Designing a nanobody against a PqqD family protein

The target is a PqqD family protein from Sphingomonadales. Its site combines a helical face, where hydrophobic side chains lie among acidic ones, with a neighbouring stretch of strand rich in aromatic residues.

Target sequence: MKLEIESTVSHDDAVIFSDLDNNIVMMNVENGEYYDFDEIASYIWRKLDEPIIIKQLCADLCDAFTVDAATCQADTLEFLDDLLGRKLIVTH

Starting nanobody sequence: QVQLVESGGGLVQTGGSLRLSCAASGRTEDLYEMGWFRQAPGKEREFVSSINLPFGAKFYANSVKGRFTISRDNAKNTVYLQMNSLKAEDTAVYYCAAGEDSEDPVDDPENINYWGQGTQVTVSS

Predicted structure:
């Protein structure tokens, strides 16, 4: 399933994670894999605490990190598609 | 259209450390995620670790948690695997792997678009 900039996403409520300093750490209980998110990935994850439209998330990310808008949108969509494929986020 | 070249393998004693490198060349702008698999004799290739390229999220198999660290140098299109506290069961051929599709996580070898030729890691007591 592909996300679009008008899609609304948030955390999957079943995901267990810990906020460690600037990093977020997760464990996928289905496959036993361990995930470690650096600064920007952690920022995105925290913004998903509440449902957010991807277009707004991209705007927030560009403001926070001074990233080129077109690159920011493309990278954010790819990243969120990955998280959706790993069942870490849900669509509304 | 992408070539992956591994380096850094070798012989090390239990408890030792090695650092693997994988340099990507060619159409590297098509890559979404890079990582490492390993294959011990008589076993299937298994996922070790990966890093996605937009935001550097890192993924690890449970068996290497806390001992291996993946990192990336964007300027060189190079991914590193720092392997600490090595054990005999870490002995394997280590393969660099890369995927182009963000919808297909690289922890499944069927999702891999490009493989390196492999570098041997041998952990002896």
């Amino acid at each position: 399933m592909k996300l679009e900039i008008e899609s609304t996403v948030s955390h999957d409520d079943a995901v267990i994670f810990s906020d460690l300093d600037n990093n977020i750490v997760m464990m996928n209980v289905e496959n036993g894999e361990y995930y470690d998110f650096d600064e920007i990935a952690s920022y995105i994850w925290r913004k998903l605490d509440e449902p957010i439209i991807i277009k707004q998330l991209c705007a927030d990310l560009c403001d926070a990190f001074t990233v080129d808008a077109a690159t920011c949108q493309a990278d954010t969509l790819e990243f969120l598609d990955d998280l959706l494929g790993r069942k870490l986020i849900v669509t509304h | 259209q992408v070539q992956l070249v591994e380096s850094g393998g070798g012989l090390v004693q239990t408890g030792g450390s090695l650092r693997l490198s994988c340099a990507a060349s060619g159409r590297t702008e098509d890559l979404y995620e890079m990582g490492w698999f390993r294959q011990a004799p008589g076993k299937e290739r298994e996922f070790v670790s990966s890093i996605n390229l937009p935001f550097g999220a890192k993924f690890y198999a449970n068996s290497v948690k806390g001992r291996f660290t993946i990192s990336r140098d964007n300027a060189k299109n190079t991914v590193y695997l720092q392997m600490n506290s090595l054990k005999a069961e870490d002995t394997a051929v280590y393969y660099c792997a890369a995927g182009e599709d963000s919808e297909d996580p690289v922890d499944d070898p069927e999702n891999i678009n490009y493989w390196g030729q492999g570098t041997q890691v041998t952990v002896s007591s």

Every structure and every effect on binding described here is computed, not measured. Each variant is built on the best design so far, called the reference, and compared with it. All mutations are in the binder.

1. Problem: What follows from N to T at position 52 in CDR2 and V to F at position 106 in CDR3? Solution: The variant is predicted to improve binding and becomes the reference. Binder N52 rests on target F79, whereas T52 only grazes F79 and D82. Position 106 stays at the edge of target R86. Binder Y32 gains contact with target F79, and binder S102 a hydrogen bond to the target E78 backbone. These gains may explain the result, but neither mutation can be credited alone.

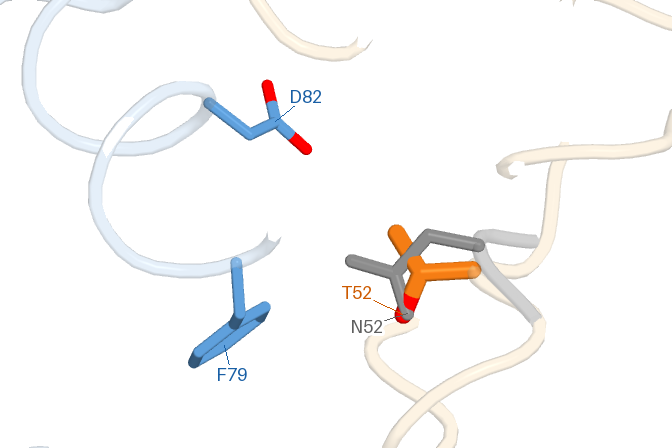
N to T at position 52 near target F79 and D82, with the old side chain gray, the new one orange and target residues blue. Only one of the repeated predictions is pictured each time, with dashes for its possible hydrogen bonds; the description keeps to bonds found in a majority of the models.

2. Problem: How does the binder fare with F to L at position 55 and F to Q at position 59 in CDR2, plus E to D at position 103 in CDR3? Solution: It scores far below the reference, and no reliable complex emerges. In the reference, binder F55 nestles among target I40, A41, I44, L61, D75, T76 and F79, while binder F59 lies against target Y35, F37 and R86. Removing both rings probably sacrifices much hydrophobic packing.

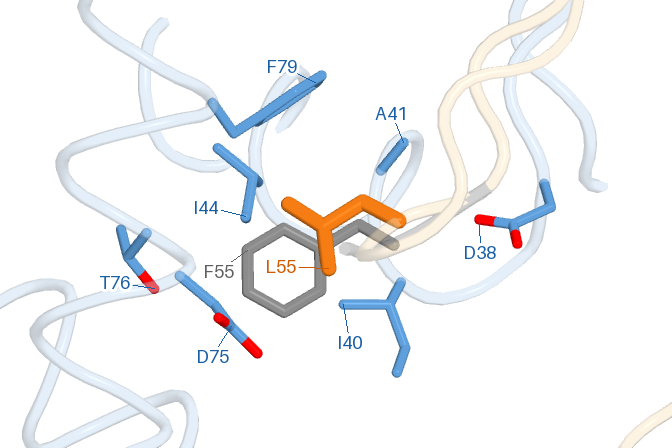
F to L at position 55, with target residues including I40, I44 and F79.

3. Problem: What if F to L at position 55 comes with D to G at position 107 in CDR3? Solution: The pair is predicted to be severely damaging, with no trustworthy pose. Removing binder D107 should ease repulsion from target E33, so suspicion falls on the smaller side chain at position 55.

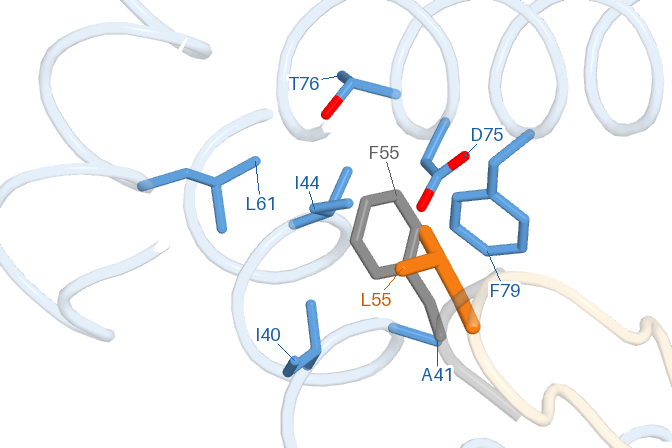
F to L at position 55, with target residues including A41, L61 and F79.

4. Problem: What is the effect of T to Y at position 52 with E to Q at position 103? Solution: The variant is a poorer predicted binder. Binder Y52 hydrogen bonds to the target backbone at D75 and F79 and lies against E78 and F79, while binder Q103 still touches target K2. However, binder Y32 loses target F79 and D82, suggesting that the bulky newcomer displaces it.

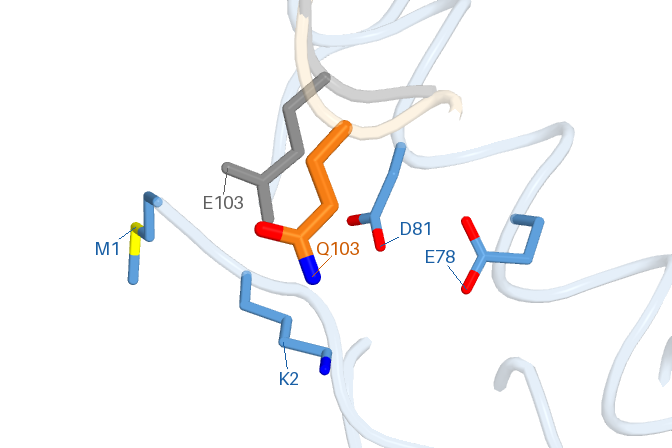
E to Q at position 103, with target K2, E78 and D81.

5. Problem: How do A to Y at position 57 in CDR2 and S to H at position 102 in CDR3 perform? Solution: They are predicted to impair binding greatly, and the binder cannot be placed with confidence. In the reference, binder A57 fits against target F37 and F79, and binder S102 against target E78. Either spot may lack room for a ring.

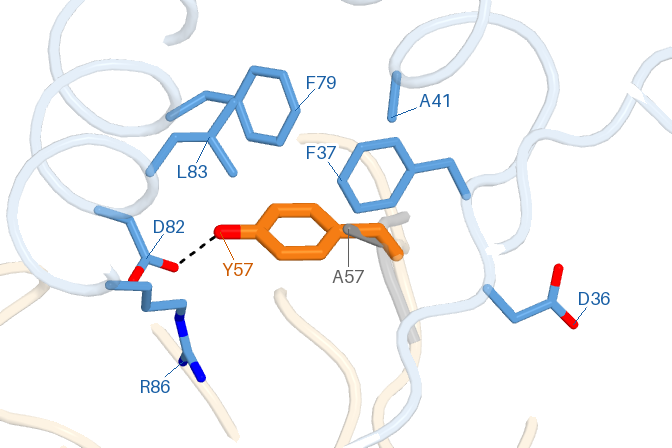
A to Y at position 57, with target residues including F37, F79 and R86.

6. Problem: CDR3 receives G to T at position 99, S to G at position 102 and E to D at position 103. What happens? Solution: The variant is superior by the score, and all three mutations carry forward. Binder E103 simply rests on target K2 and D81, whereas the shorter D103 forms a salt bridge with K2, though still near the acidic D81. Binder G102 hydrogen bonds to target E78 and D82 using only its backbone. Position 99 has no steady contact before or after. The individual contributions remain unresolved.

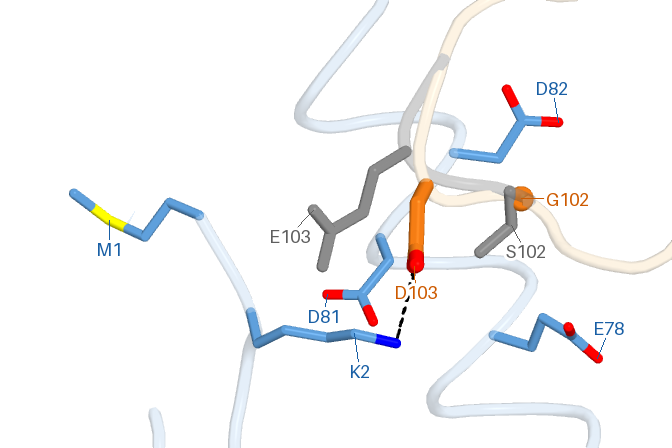
E to D at position 103 and S to G at position 102, with target K2, E78, D81 and D82.

7. Problem: What comes of Y to F at position 32 in CDR1, S to R at position 50 in CDR2 and D to N at position 101 in CDR3? Solution: The variant is far inferior by the score and yields no dependable pose. Phenylalanine lacks the hydroxyl with which binder Y32 can hydrogen bond to target D82. Binder S50 and D101 contribute little direct contact, but a long, charged arginine could also disturb the interface.

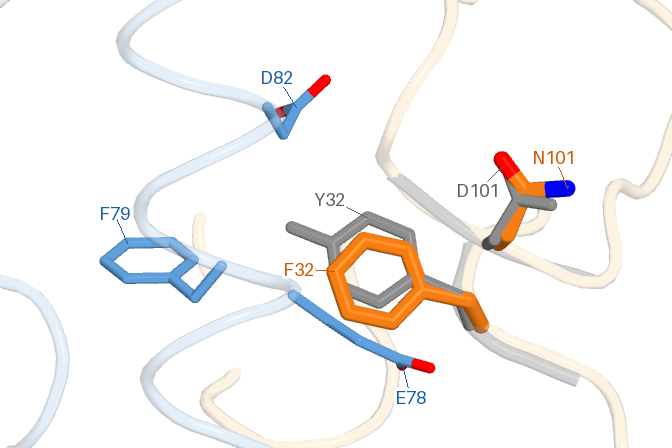
Y to F at position 32 and D to N at position 101, with target E78, F79 and D82.

8. Problem: Where do E to A at position 33 in CDR1 and D to G at position 103 leave the design? Solution: They are predicted to be tolerated, with about the same score, and the reference stays. The binder gives up salt bridges to target R86 and K2, but also sheds like-charge contacts with target D82 and D81. These effects may cancel.

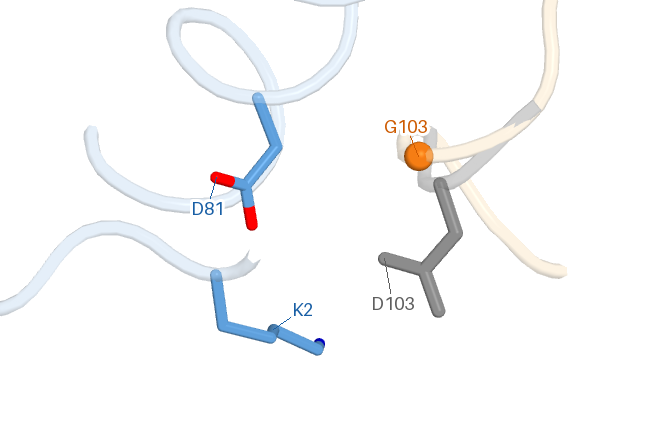
D to G at position 103, with target K2 and D81.

9. Problem: What results from F to L at position 55, G to H at position 102 and D to Y at position 103? Solution: This is a much poorer predicted binder. Binder L55 reaches only target I40 and F79, losing A41, I44, L61, D75 and T76. Binder H102 hydrogen bonds to target D81, and binder Y103 replaces the salt bridge to target K2 with packing. An underfilled hydrophobic pocket would fit every variant carrying L55, although none isolates it.

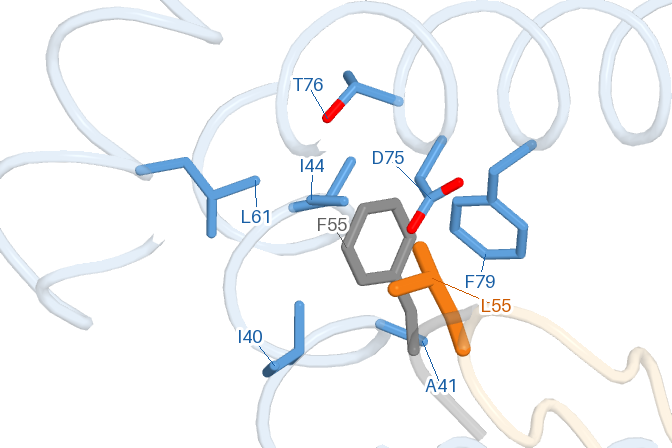
F to L at position 55, with target residues including I40, L61 and T76.

10. Problem: Suppose E to A at position 33 is paired with G to N at position 56 in CDR2. What is the outcome? Solution: The pair is predicted to be advantageous and enters the reference. Binder A33 loses both the salt bridge to target R86 and the repulsion from target D82. Binder N56 only brushes target D36 and D38, without glycine's backbone hydrogen bond to D38. The contacts do not clearly explain the gain.

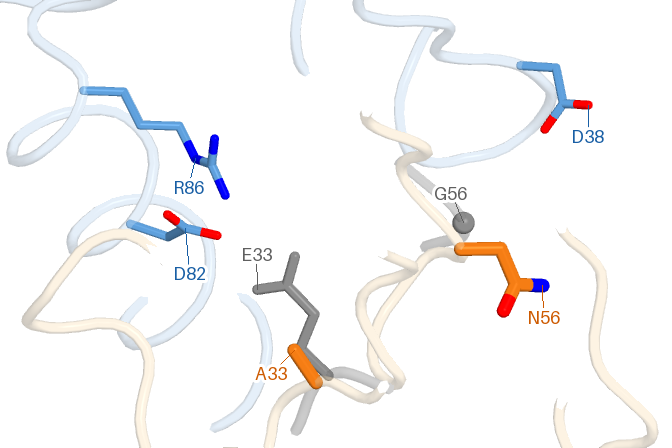
G to N at position 56 and E to A at position 33, with target D38, D82 and R86.

11. Problem: What do Y to E at position 32 and K to I at position 58 in CDR2 do? Solution: They are predicted to impair binding severely, leaving no credible pose. Glutamate puts a negative charge where binder Y32 lies against target E78, F79 and D82, inviting repulsion. Isoleucine cannot reproduce the salt bridge from binder K58 to target D38. Either could be responsible.

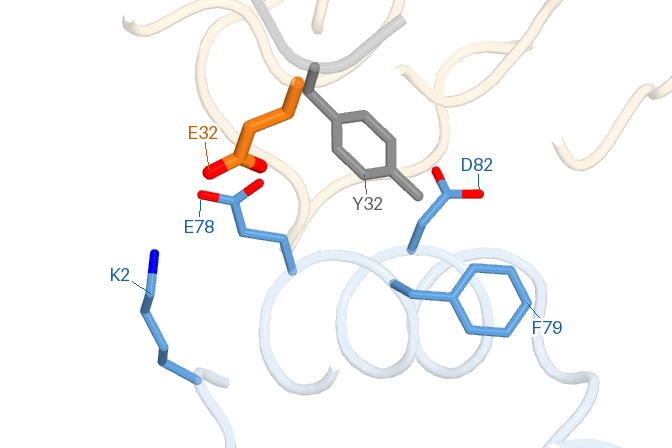
Y to E at position 32, with target K2, E78, F79 and D82.

12. Problem: How does a CDR3 with F to W at position 106 and D to N at position 107 compare? Solution: It scores below the reference. Binder W106 loses the faint touch on target R86. Binder N107 no longer meets target E33, and neither does binder framework residue F47. The lost packing may outweigh any relief from charge repulsion.

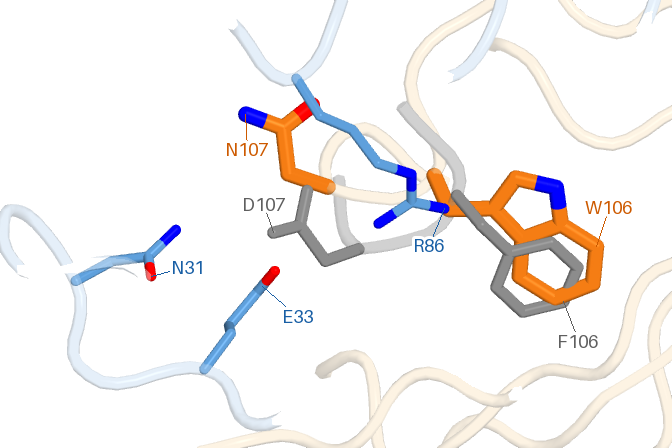
D to N at position 107 and F to W at position 106, with target N31, E33 and R86.

13. Problem: What is expected from Y to N at position 32 with F to D at position 106? Solution: The combination is predicted to be highly damaging. Binder N32 keeps target E78 but loses F79 and D82. Binder D106 gains a salt bridge with target R86 while approaching the like-charged D82, and the salt bridges to target D38 and K2 disappear. Loss of the tyrosine's contacts is a plausible contributor.

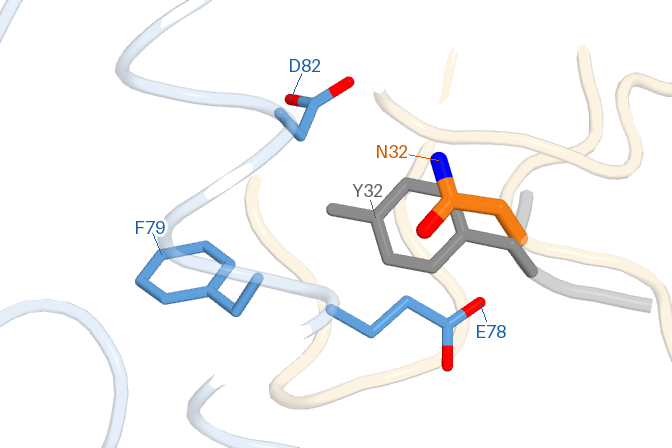
Y to N at position 32, with target E78, F79 and D82.

14. Problem: How do P to A at position 54 in CDR2 and T to Q at position 99 fare? Solution: The variant is inferior by the score. Binder A54 touches target D75 as proline does, and position 99 still has no steady partner. Binder K58 loses its salt bridge to target D38, though it gains packing on D36. Proline's rigidity may help shape CDR2, but the contacts at the mutated positions offer no explanation.

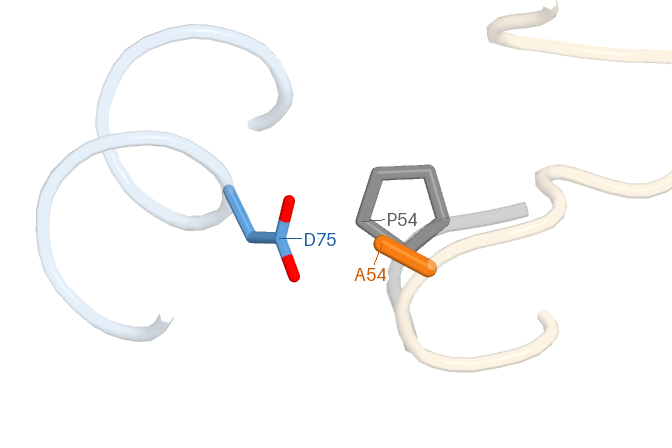
P to A at position 54, with target D75.

15. Problem: What if P to A at position 54 joins D to K at position 101 and D to E at position 104 in CDR3? Solution: The variant scores far below the reference. Binder A54 retains target D75, binder K101 leans on target E78, and position 104 remains without steady contact. Binder G102 loses its backbone bond to target D82, and binder D103 its salt bridge to target K2, while binder D107 pairs with target R86. This suggests an unfavorable shift of CDR3.

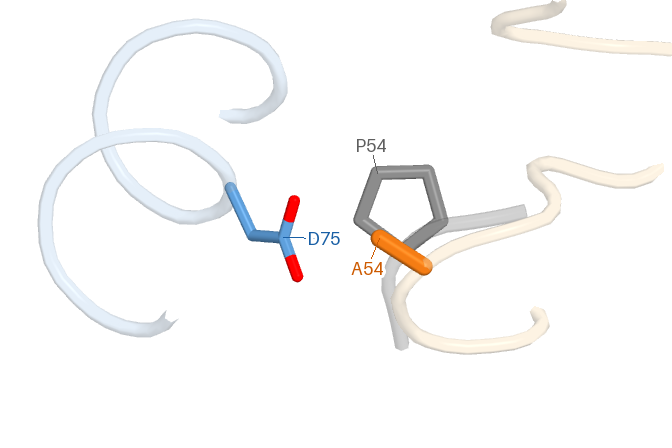
P to A at position 54, shown beside target D75.

16. Problem: What follows from E to N at position 100 and D to G at position 103, both in CDR3? Solution: The score is essentially unchanged, and the reference is kept. Position 100 only skims target E78 either way. Binder G103 gives up attraction to target K2 along with repulsion from target D81, again suggesting an even trade.

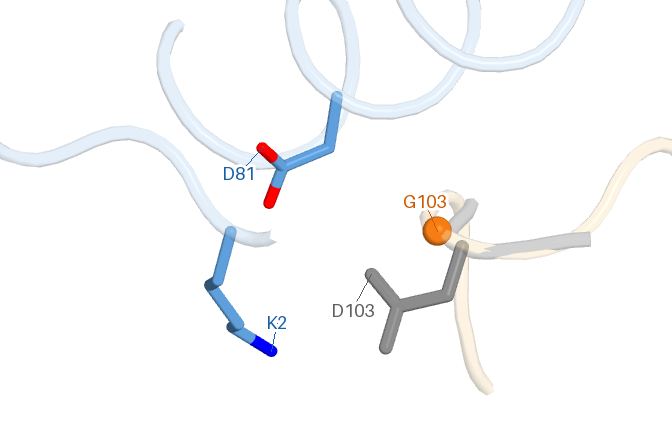
D to G at position 103, shown beside target K2 and D81.

The best design is variant 10, which scores far above the start and has a confidently predicted interface. It carries E to A at position 33, N to T at position 52, G to N at position 56, G to T at position 99, S to G at position 102, E to D at position 103 and V to F at position 106.

Final sequence: QVQLVESGGGLVQTGGSLRLSCAASGRTEDLYAMGWFRQAPGKEREFVSSITLPFNAKFYANSVKGRFTISRDNAKNTVYLQMNSLKAEDTAVYYCAATEDGDDPFDDPENINYWGQGTQVTVSS

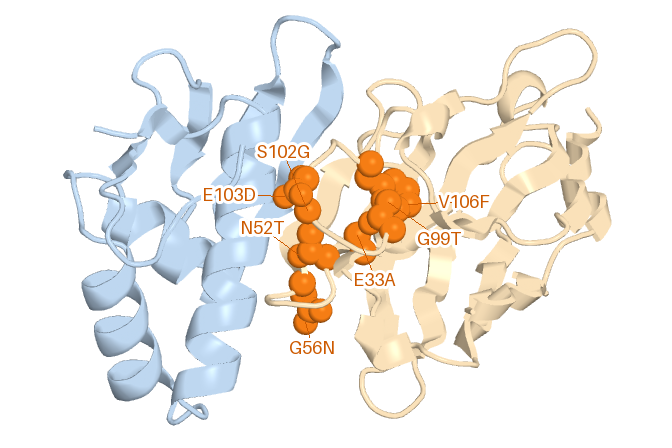
The final complex, with the target pale blue, the binder pale orange and side chains that differ from the start as orange spheres.

Against this target, the predictions favor an interface centred on CDR2, although grouped mutations make each position's role an inference. Binder F55 fills the hydrophobic pocket around target I40, I44, L61 and F79, supported by a rigid P54, a small A57 and an aromatic F59 on the binder. Binder K58 and Y60 bond backbone to backbone with target D36 and Y34, and the lysine's charge complements target D38. In CDR1, binder Y32 offers a ring to target F79 and a hydrogen bond to target D82.

In CDR3, the predictions favor keeping the backbone of binder G102 against target D82 and preserving the packing of binder D107 on target E33. Salt bridges from binder positions 33 and 103 appear dispensable, perhaps because each also sits beside a target acid. The changes to avoid, on these predictions, are shrinking binder F55, replacing binder Y32, P54 or K58, and placing bulky rings at binder positions 52, 57 or 102.